# Designing a minibinder against a tail assembly protein

The target is a tail assembly protein, and the site is a mostly helical surface on it. The binder is a 77-residue miniprotein that faces this site with three strands and nearby loops.

Target sequence: MTTNSPVVVTMKDIRACKMCSGGTRDFFRRHNMDWSKFLAEGLPEEQFIATGDAMAMQVVNKARERHGR

Starting binder: SPRERRERRMRRAFRRFVRRLRRLLRERGIPARLEAESEEDPEDGLVLTLIVYKAKGPDVVKEVSPEDFDAAAREIL

The predicted pose of the binder on its target:
Amino acid sequence: MTTNSPVVVTMKDIRACKMCSGGTRDFFRRHNMDWSKFLAEGLPEEQFIATGDAMAMQVVNKARERHGR
Amino acid sequence: SPRERRERRMRRAFRRFVRRLRRLLRERGIPARLEAESEEDPEDGLVLTLIVYKAKGPDVVKEVSPEDFDAAAREIL
């Protein structure tokens, strides 16, 4: 099955990687990512990819799995 | 210290709230899983996070304080 829907990373994906909210809050602060928007609606995968961070990529991979990718 | 005592009281209040909320979800037959975290943030102090995975509808992720517990419960239930 092929899907073209944008991949949106949410807290579900953070938790699937067994990462805590505090560490993620700090990561968002360091990269100027909108924490409030993330909690409310998630953020597009591109923002995580742009950080260049290996752990951020782990979270993206979980989000892609959840979206069937 | 007074800060540590306040934070212990907040953590206890949060644990009681989470137990109550789980009970209410079960009693009302709302299929959901609830995760709760409390963690010190270097800038914001004690942060209480509530994560609700609903079977129907969107997940709810909120940072809460004790004065918001009732409002948060109303949103979730």

Every structure and outcome here is a computer prediction, and none comes from an experiment. Each candidate is built on the incumbent, the best design so far, and compared with it. Substitutions are always in the binder.

## The outer strands and loops

Q: Binder Asp59 forms a salt bridge with target Lys12, while Glu63 pairs with target Arg25, hydrogen-bonds to Trp35 and rests against Leu39. Would isoleucine in place of Asp59 and methionine in place of Glu63 improve the design?

A: No, a large predicted setback. No reliable bound arrangement emerges. Losing both charge pairs is a likely cause, though the substitutions cannot be judged separately.

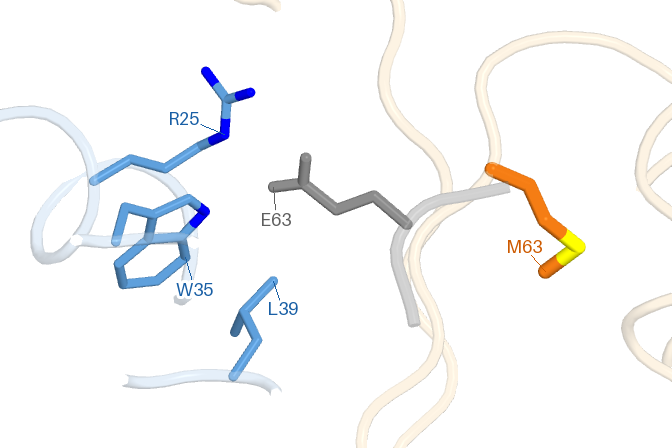
Methionine in place of Glu63, overlaid on the earlier design's pose near target Arg25, Trp35 and Leu39, with the old side chain gray, the new one orange and target residues blue. Dashes in these pictures mark polar contacts in a single prediction; some don't hold up in repeat predictions, and the text doesn't count them.

Q: Binder Glu39 lies against target Gly22 and hydrogen-bonds to its backbone. True or false: arginine in place of Glu39 strengthens predicted binding?

A: False; predicted binding gets much weaker, with no trustworthy pose. Arginine cannot accept a backbone hydrogen bond, and its charge probably suits this arginine-rich site poorly.

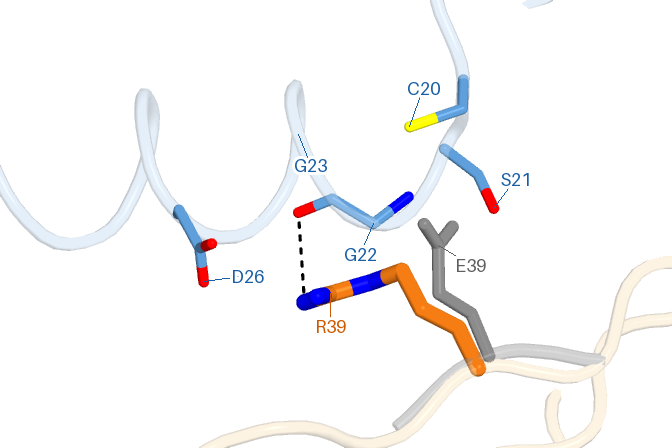
Arginine in place of Glu39, with target Cys20, Ser21, Gly22, Gly23 and Asp26.

Q: Binder Glu37 packs and pairs with target Arg15 and hydrogen-bonds to Ser21. What does aspartate in place of Glu37, with alanine in place of Glu63, the partner of target Arg25, Trp35 and Leu39, do to affinity?

A: It lowers predicted affinity sharply, and the binder finds no convincing position. Aspartate has less reach and alanine has no polar group, so either could be responsible.

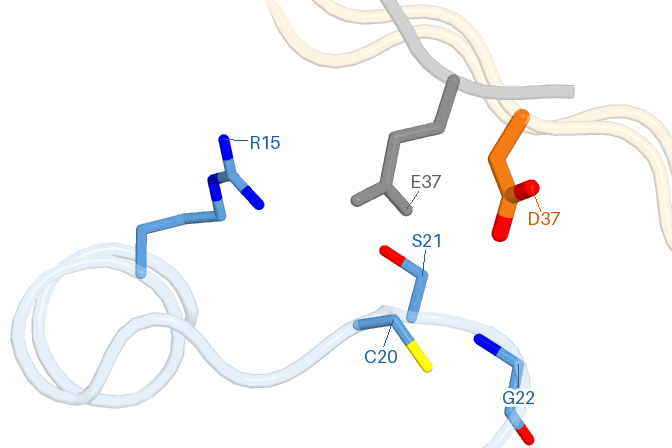
Aspartate in place of Glu37, with target Arg15, Cys20, Ser21 and Gly22.

Q: Binder Glu4, in the first helix, has no steady target contact, while Glu43, in a loop, packs and pairs with target Arg29. Do alanine in place of Glu4 and glutamine in place of Glu43 raise, lower or preserve binding?

A: They raise it in the prediction, and this candidate becomes the incumbent. Ala4 stays clear of the target, while Gln43 packs and hydrogen-bonds with Arg29. Binder Glu39 now touches target Cys20, and binder Thr49 touches Ser21. A neutral residue may ease crowding among the binder's acids, but neither substitution can claim the gain alone.

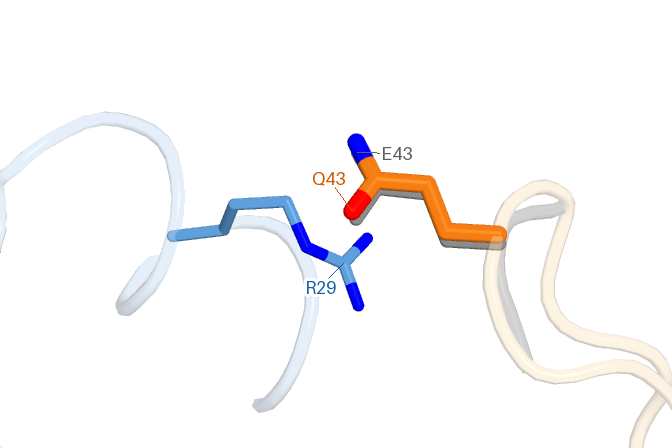
Glutamine in place of Glu43, with target Arg29.

## Around the target's arginines

Q: Binder Glu35, on the first strand, forms a salt bridge with target Arg15. Would tyrosine in place of Glu35 improve on the incumbent?

A: No, a predicted setback. The ring lies against Arg15, but the salt bridge goes, as do the contacts of binder Glu37 with target Cys20 and binder Thr49 with Ser21. Here the ring apparently does not repay those losses.

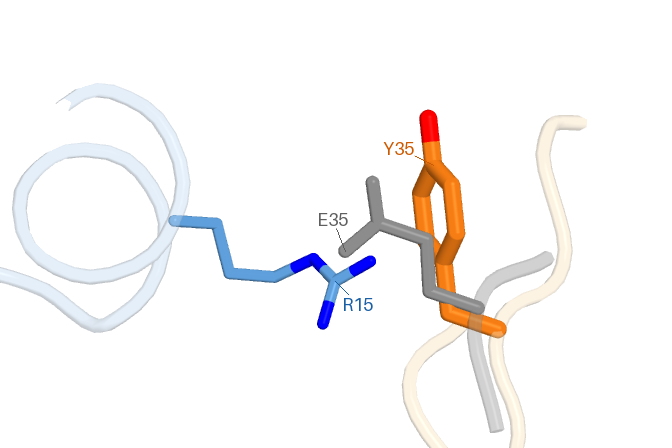
Tyrosine in place of Glu35, with target Arg15.

Q: Binder Glu35 pairs with target Arg15, Asp44 with Arg25 and Arg29, and Asp59 with Lys12. True or false: asparagine in place of Glu35, serine in place of Asp44 and histidine in place of Asp59 strengthen binding?

A: False; predicted binding is far weaker, and no dependable complex forms. Stripping acids from across the interface probably removes too much attraction to a positive surface.

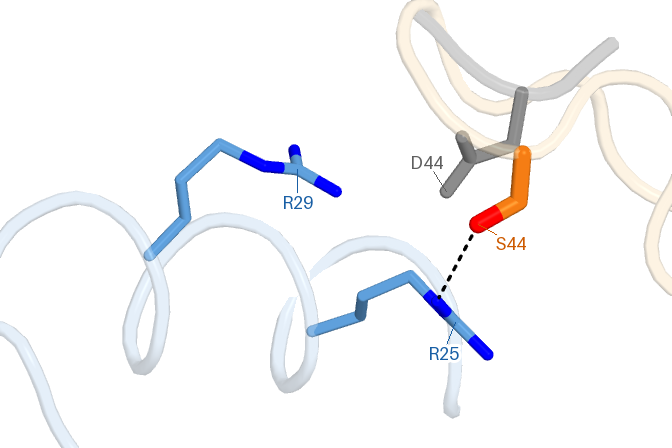
Serine in place of Asp44, with target Arg25 and Arg29.

Q: Binder Gln43 packs and hydrogen-bonds with target Arg29. What does aspartate in place of Gln43 do to affinity?

A: It lowers predicted affinity. Asp43 gains a salt bridge with Arg29 but stops packing against it, and binder Glu39 loses touch with target Cys20. Since binder Asp41 and Asp44 already pair with this arginine, side-chain length may be worth more than another charge.

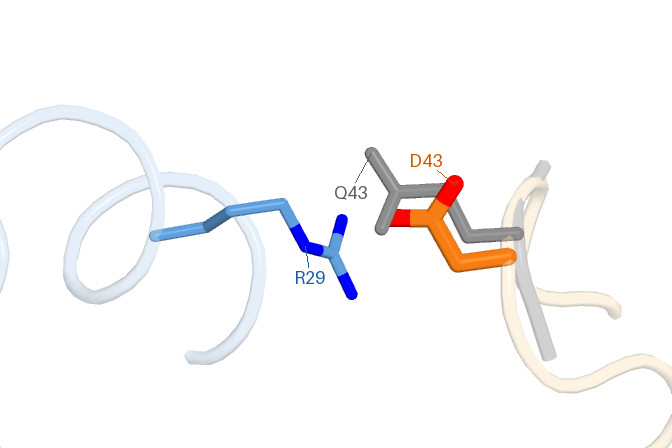
Aspartate in place of Gln43, with target Arg29.

Q: On the third strand, binder Val61 rests on target Met11 and Leu39, and Glu63 engages Arg25, Trp35 and Leu39. Do tyrosine in place of Val61 and phenylalanine in place of Glu63 raise, lower or preserve binding?

A: They lower predicted binding greatly, leaving no credible pose. The rings may be too bulky, and phenylalanine also forfeits glutamate's polar bonds.

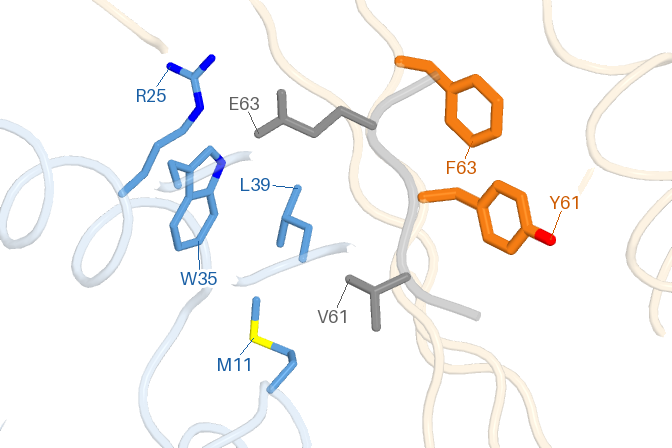
Tyrosine in place of Val61 and phenylalanine in place of Glu63, overlaid on the earlier design's pose near target Met11, Arg25, Trp35 and Leu39.

## The face opposite target Arg15

Q: Binder Glu37 pairs with target Arg15, packs against Arg15, Cys20 and Ser21, and hydrogen-bonds to Ser21's side chain and backbone. Would isoleucine in place of Glu37 improve on the incumbent?

A: Yes, a predicted improvement, making this the new incumbent. Ile37 keeps only the packing with Arg15. Binder Glu39 trades its contact with target Cys20 for a hydrogen bond to the Gly23 backbone, and binder Thr49 leaves Ser21. These contacts do not readily explain the gain, though isoleucine's preference for strands may help.

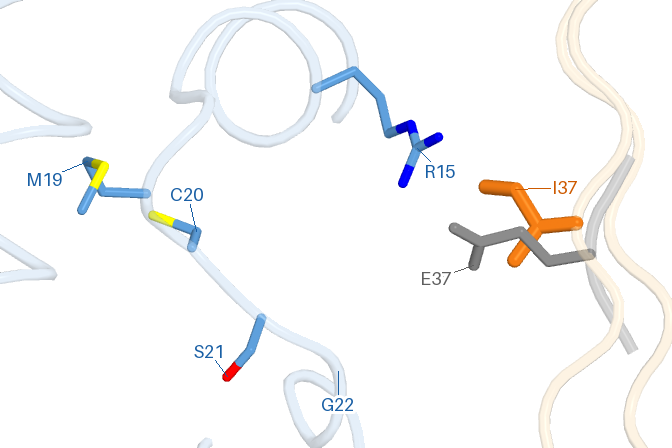
Isoleucine in place of Glu37, with target Arg15, Met19, Cys20, Ser21 and Gly22.

Q: Binder Glu35 packs and pairs with target Arg15, Ile37 also rests on Arg15, and Tyr53, on the second strand, touches Lys12. True or false: tyrosine in place of Glu35, glutamate in place of Ile37 and phenylalanine in place of Tyr53 strengthen binding?

A: True, predicted binding improves, and all three are carried forward. Tyr35 lies on Arg15, Glu37 recovers its bonds to Arg15 and Ser21, and Phe53 spreads over target Met11, Lys12 and Arg15. Binder Asp44 regains a salt bridge with target Arg29, while binder Glu39 loses target Gly23 and binder Ile51 loses Arg15.

This design differs from the earlier, weaker Tyr35 candidate only by Phe53, so that substitution makes the difference between them. Without a hydroxyl, the ring probably settles more easily against methionine and the hydrocarbon stems of lysine and arginine.

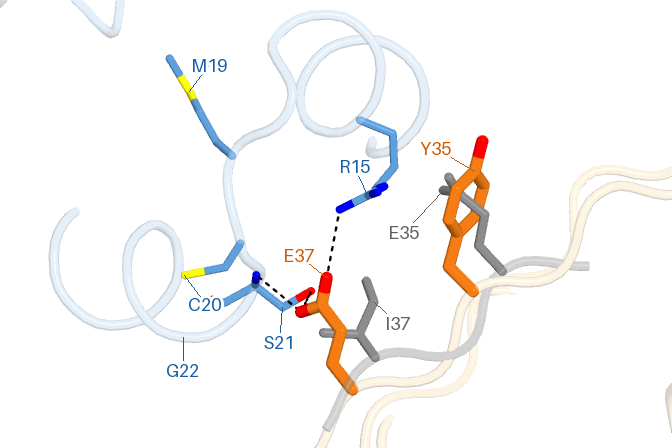
Glutamate in place of Ile37 and tyrosine in place of Glu35, with target Arg15, Met19, Cys20, Ser21 and Gly22.

## Across the binding face

Q: Binder Asp59 pairs with target Lys12 from a loop. What does tyrosine in place of Asp59 do to affinity?

A: It lowers predicted affinity steeply. The salt bridge disappears, and the ring only grazes target Thr10 and the stretch from Phe38 to Gly42. As this substitution comes alone, it suggests that the charge pair matters.

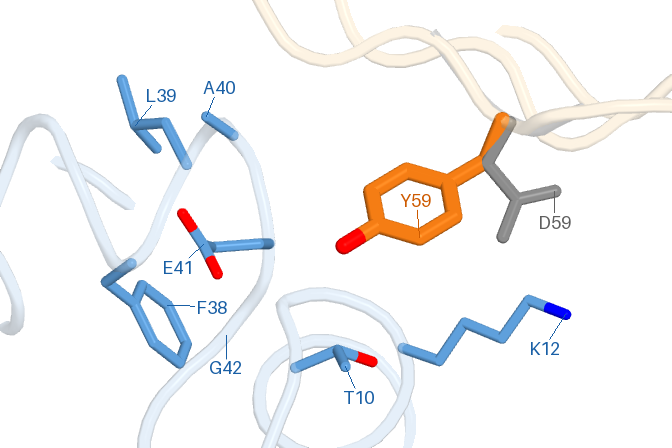
Tyrosine in place of Asp59, with target Thr10, Lys12, Phe38, Leu39, Ala40, Glu41 and Gly42.

Q: Binder Tyr35 rests on target Arg15, Asp41 pairs with Arg25 and Arg29 close to the like-charged Asp26, and Val61 touches Met11 and Leu39. Do histidine in place of Tyr35, lysine in place of Asp41 and alanine in place of Val61 raise, lower or preserve binding?

A: They lower it by a wide margin in the prediction. His35 packs and hydrogen-bonds with Arg15, Lys41 reaches Asp26 and the backbone of target Gly22, and Ala61 keeps valine's partners. Binder Ile51 regains Arg15, but Gln43 stops packing on Arg29. Trading the arginine pairings for a positive charge beside them is a plausible cost, though the smaller alanine or the histidine may contribute.

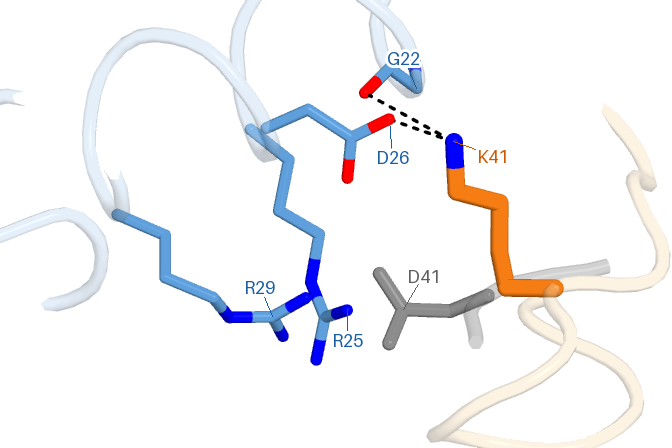
Lysine in place of Asp41, with target Gly22, Arg25, Asp26 and Arg29.

Q: Binder Tyr35 touches target Arg15, Glu37 engages Arg15, Cys20 and Ser21, and Glu63 engages Arg25, Trp35 and Leu39. Would phenylalanine in place of Tyr35, serine in place of Glu37 and methionine in place of Glu63 improve on the incumbent?

A: No, a major predicted setback, with no well-defined binding mode. Glu37 has proved replaceable once, so suspicion leans toward losing Glu63, but this candidate cannot settle it.

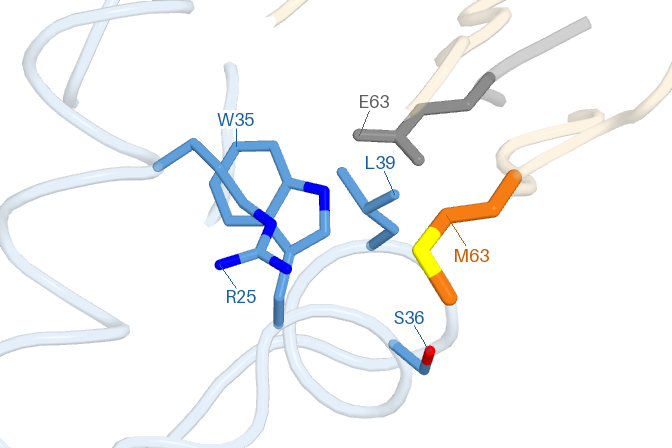
Methionine in place of Glu63, with target Arg25, Trp35, Ser36 and Leu39.

## Where the third strand meets target Trp35

Q: Binder Glu63 pairs with target Arg25, hydrogen-bonds to Trp35 and packs on Leu39. True or false: glutamine in place of Glu63 strengthens binding?

A: False; predicted binding gets weaker. Gln63 keeps the Trp35 and Leu39 contacts but loses the salt bridge. With the shape nearly unchanged, the missing charge is the likely reason.

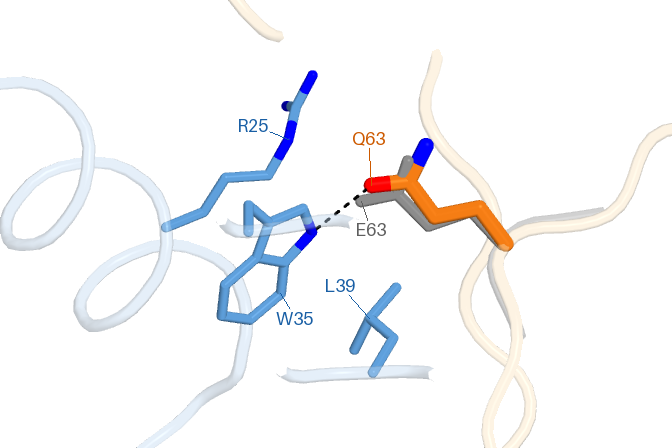
Glutamine in place of Glu63, with target Arg25, Trp35 and Leu39.

Q: Starting from those same contacts, what does proline in place of Glu63 do to affinity?

A: It lowers predicted affinity severely. Pro63 merely brushes target Leu39 and makes neither polar bond. Lacking a backbone NH, it may also disturb the strand.

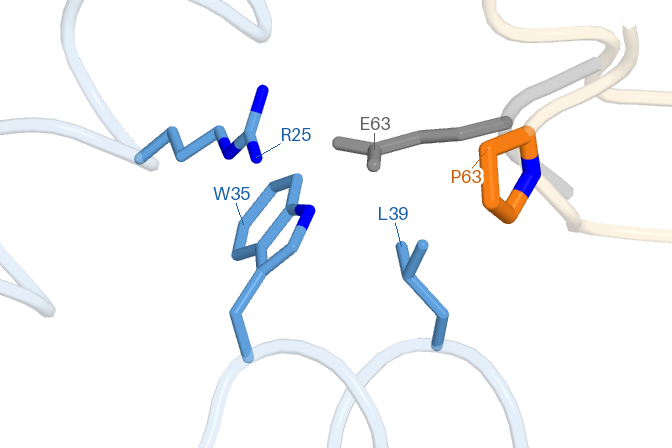
Proline in place of Glu63, with target Arg25, Trp35 and Leu39.

Q: Binder Tyr35 lies on target Arg15, and Glu63 engages target Arg25, Trp35 and Leu39. Do tryptophan in place of Tyr35 and aspartate in place of Glu63 raise, lower or preserve binding?

A: They lower predicted binding heavily. The tryptophan still rests on Arg15, and Asp63 keeps both polar bonds but no longer packs on Leu39. Binder Glu39 also comes close to the like-charged target Asp26. The shorter acid may strain the fit, though the larger ring could share the blame.

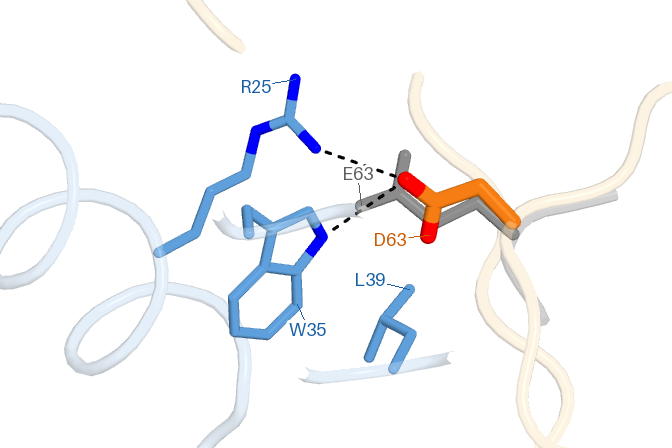
Aspartate in place of Glu63, with target Arg25, Trp35 and Leu39.

## What this target wants

The best design is the candidate that introduces Phe53. It carries Ala4, Tyr35, Gln43 and Phe53, has a confidently modelled interface, and is predicted to bind far better than the starting design.

Final binder: SPRARRERRMRRAFRRFVRRLRRLLRERGIPARLYAESEEDPQDGLVLTLIVFKAKGPDVVKEVSPEDFDAAAREIL

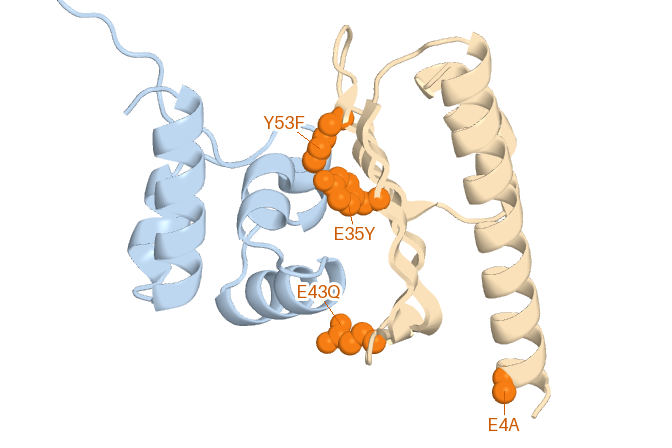
The whole final complex, with the target pale blue, the binder pale orange and side chains that differ from the start as orange spheres.

The predictions favor acids facing the target's positive residues. The clearest cases are binder Asp59, opposite target Lys12, and Glu63, whose charge and length let it engage Arg25, Trp35 and Leu39 together. Binder Asp41 and Asp44 pair with target Arg25 and Arg29, although neither is tested alone. Binder Glu37 links target Arg15 and Ser21, but isoleucine also serves there.

Among these charges, the predictions favor close packing: phenylalanine at binder position 53 over target Met11, Lys12 and Arg15, supported by binder Ile51 and Val61 near Met11. At binder position 43, glutamine does better than aspartate. Binder Tyr35 belongs to the best design but shows no benefit on its own.

The predictions argue against arginine at binder position 39, replacing Asp59 or Glu63, and removing several acids at once. More tentatively, they disfavor lysine at binder position 41 and large rings on the third strand.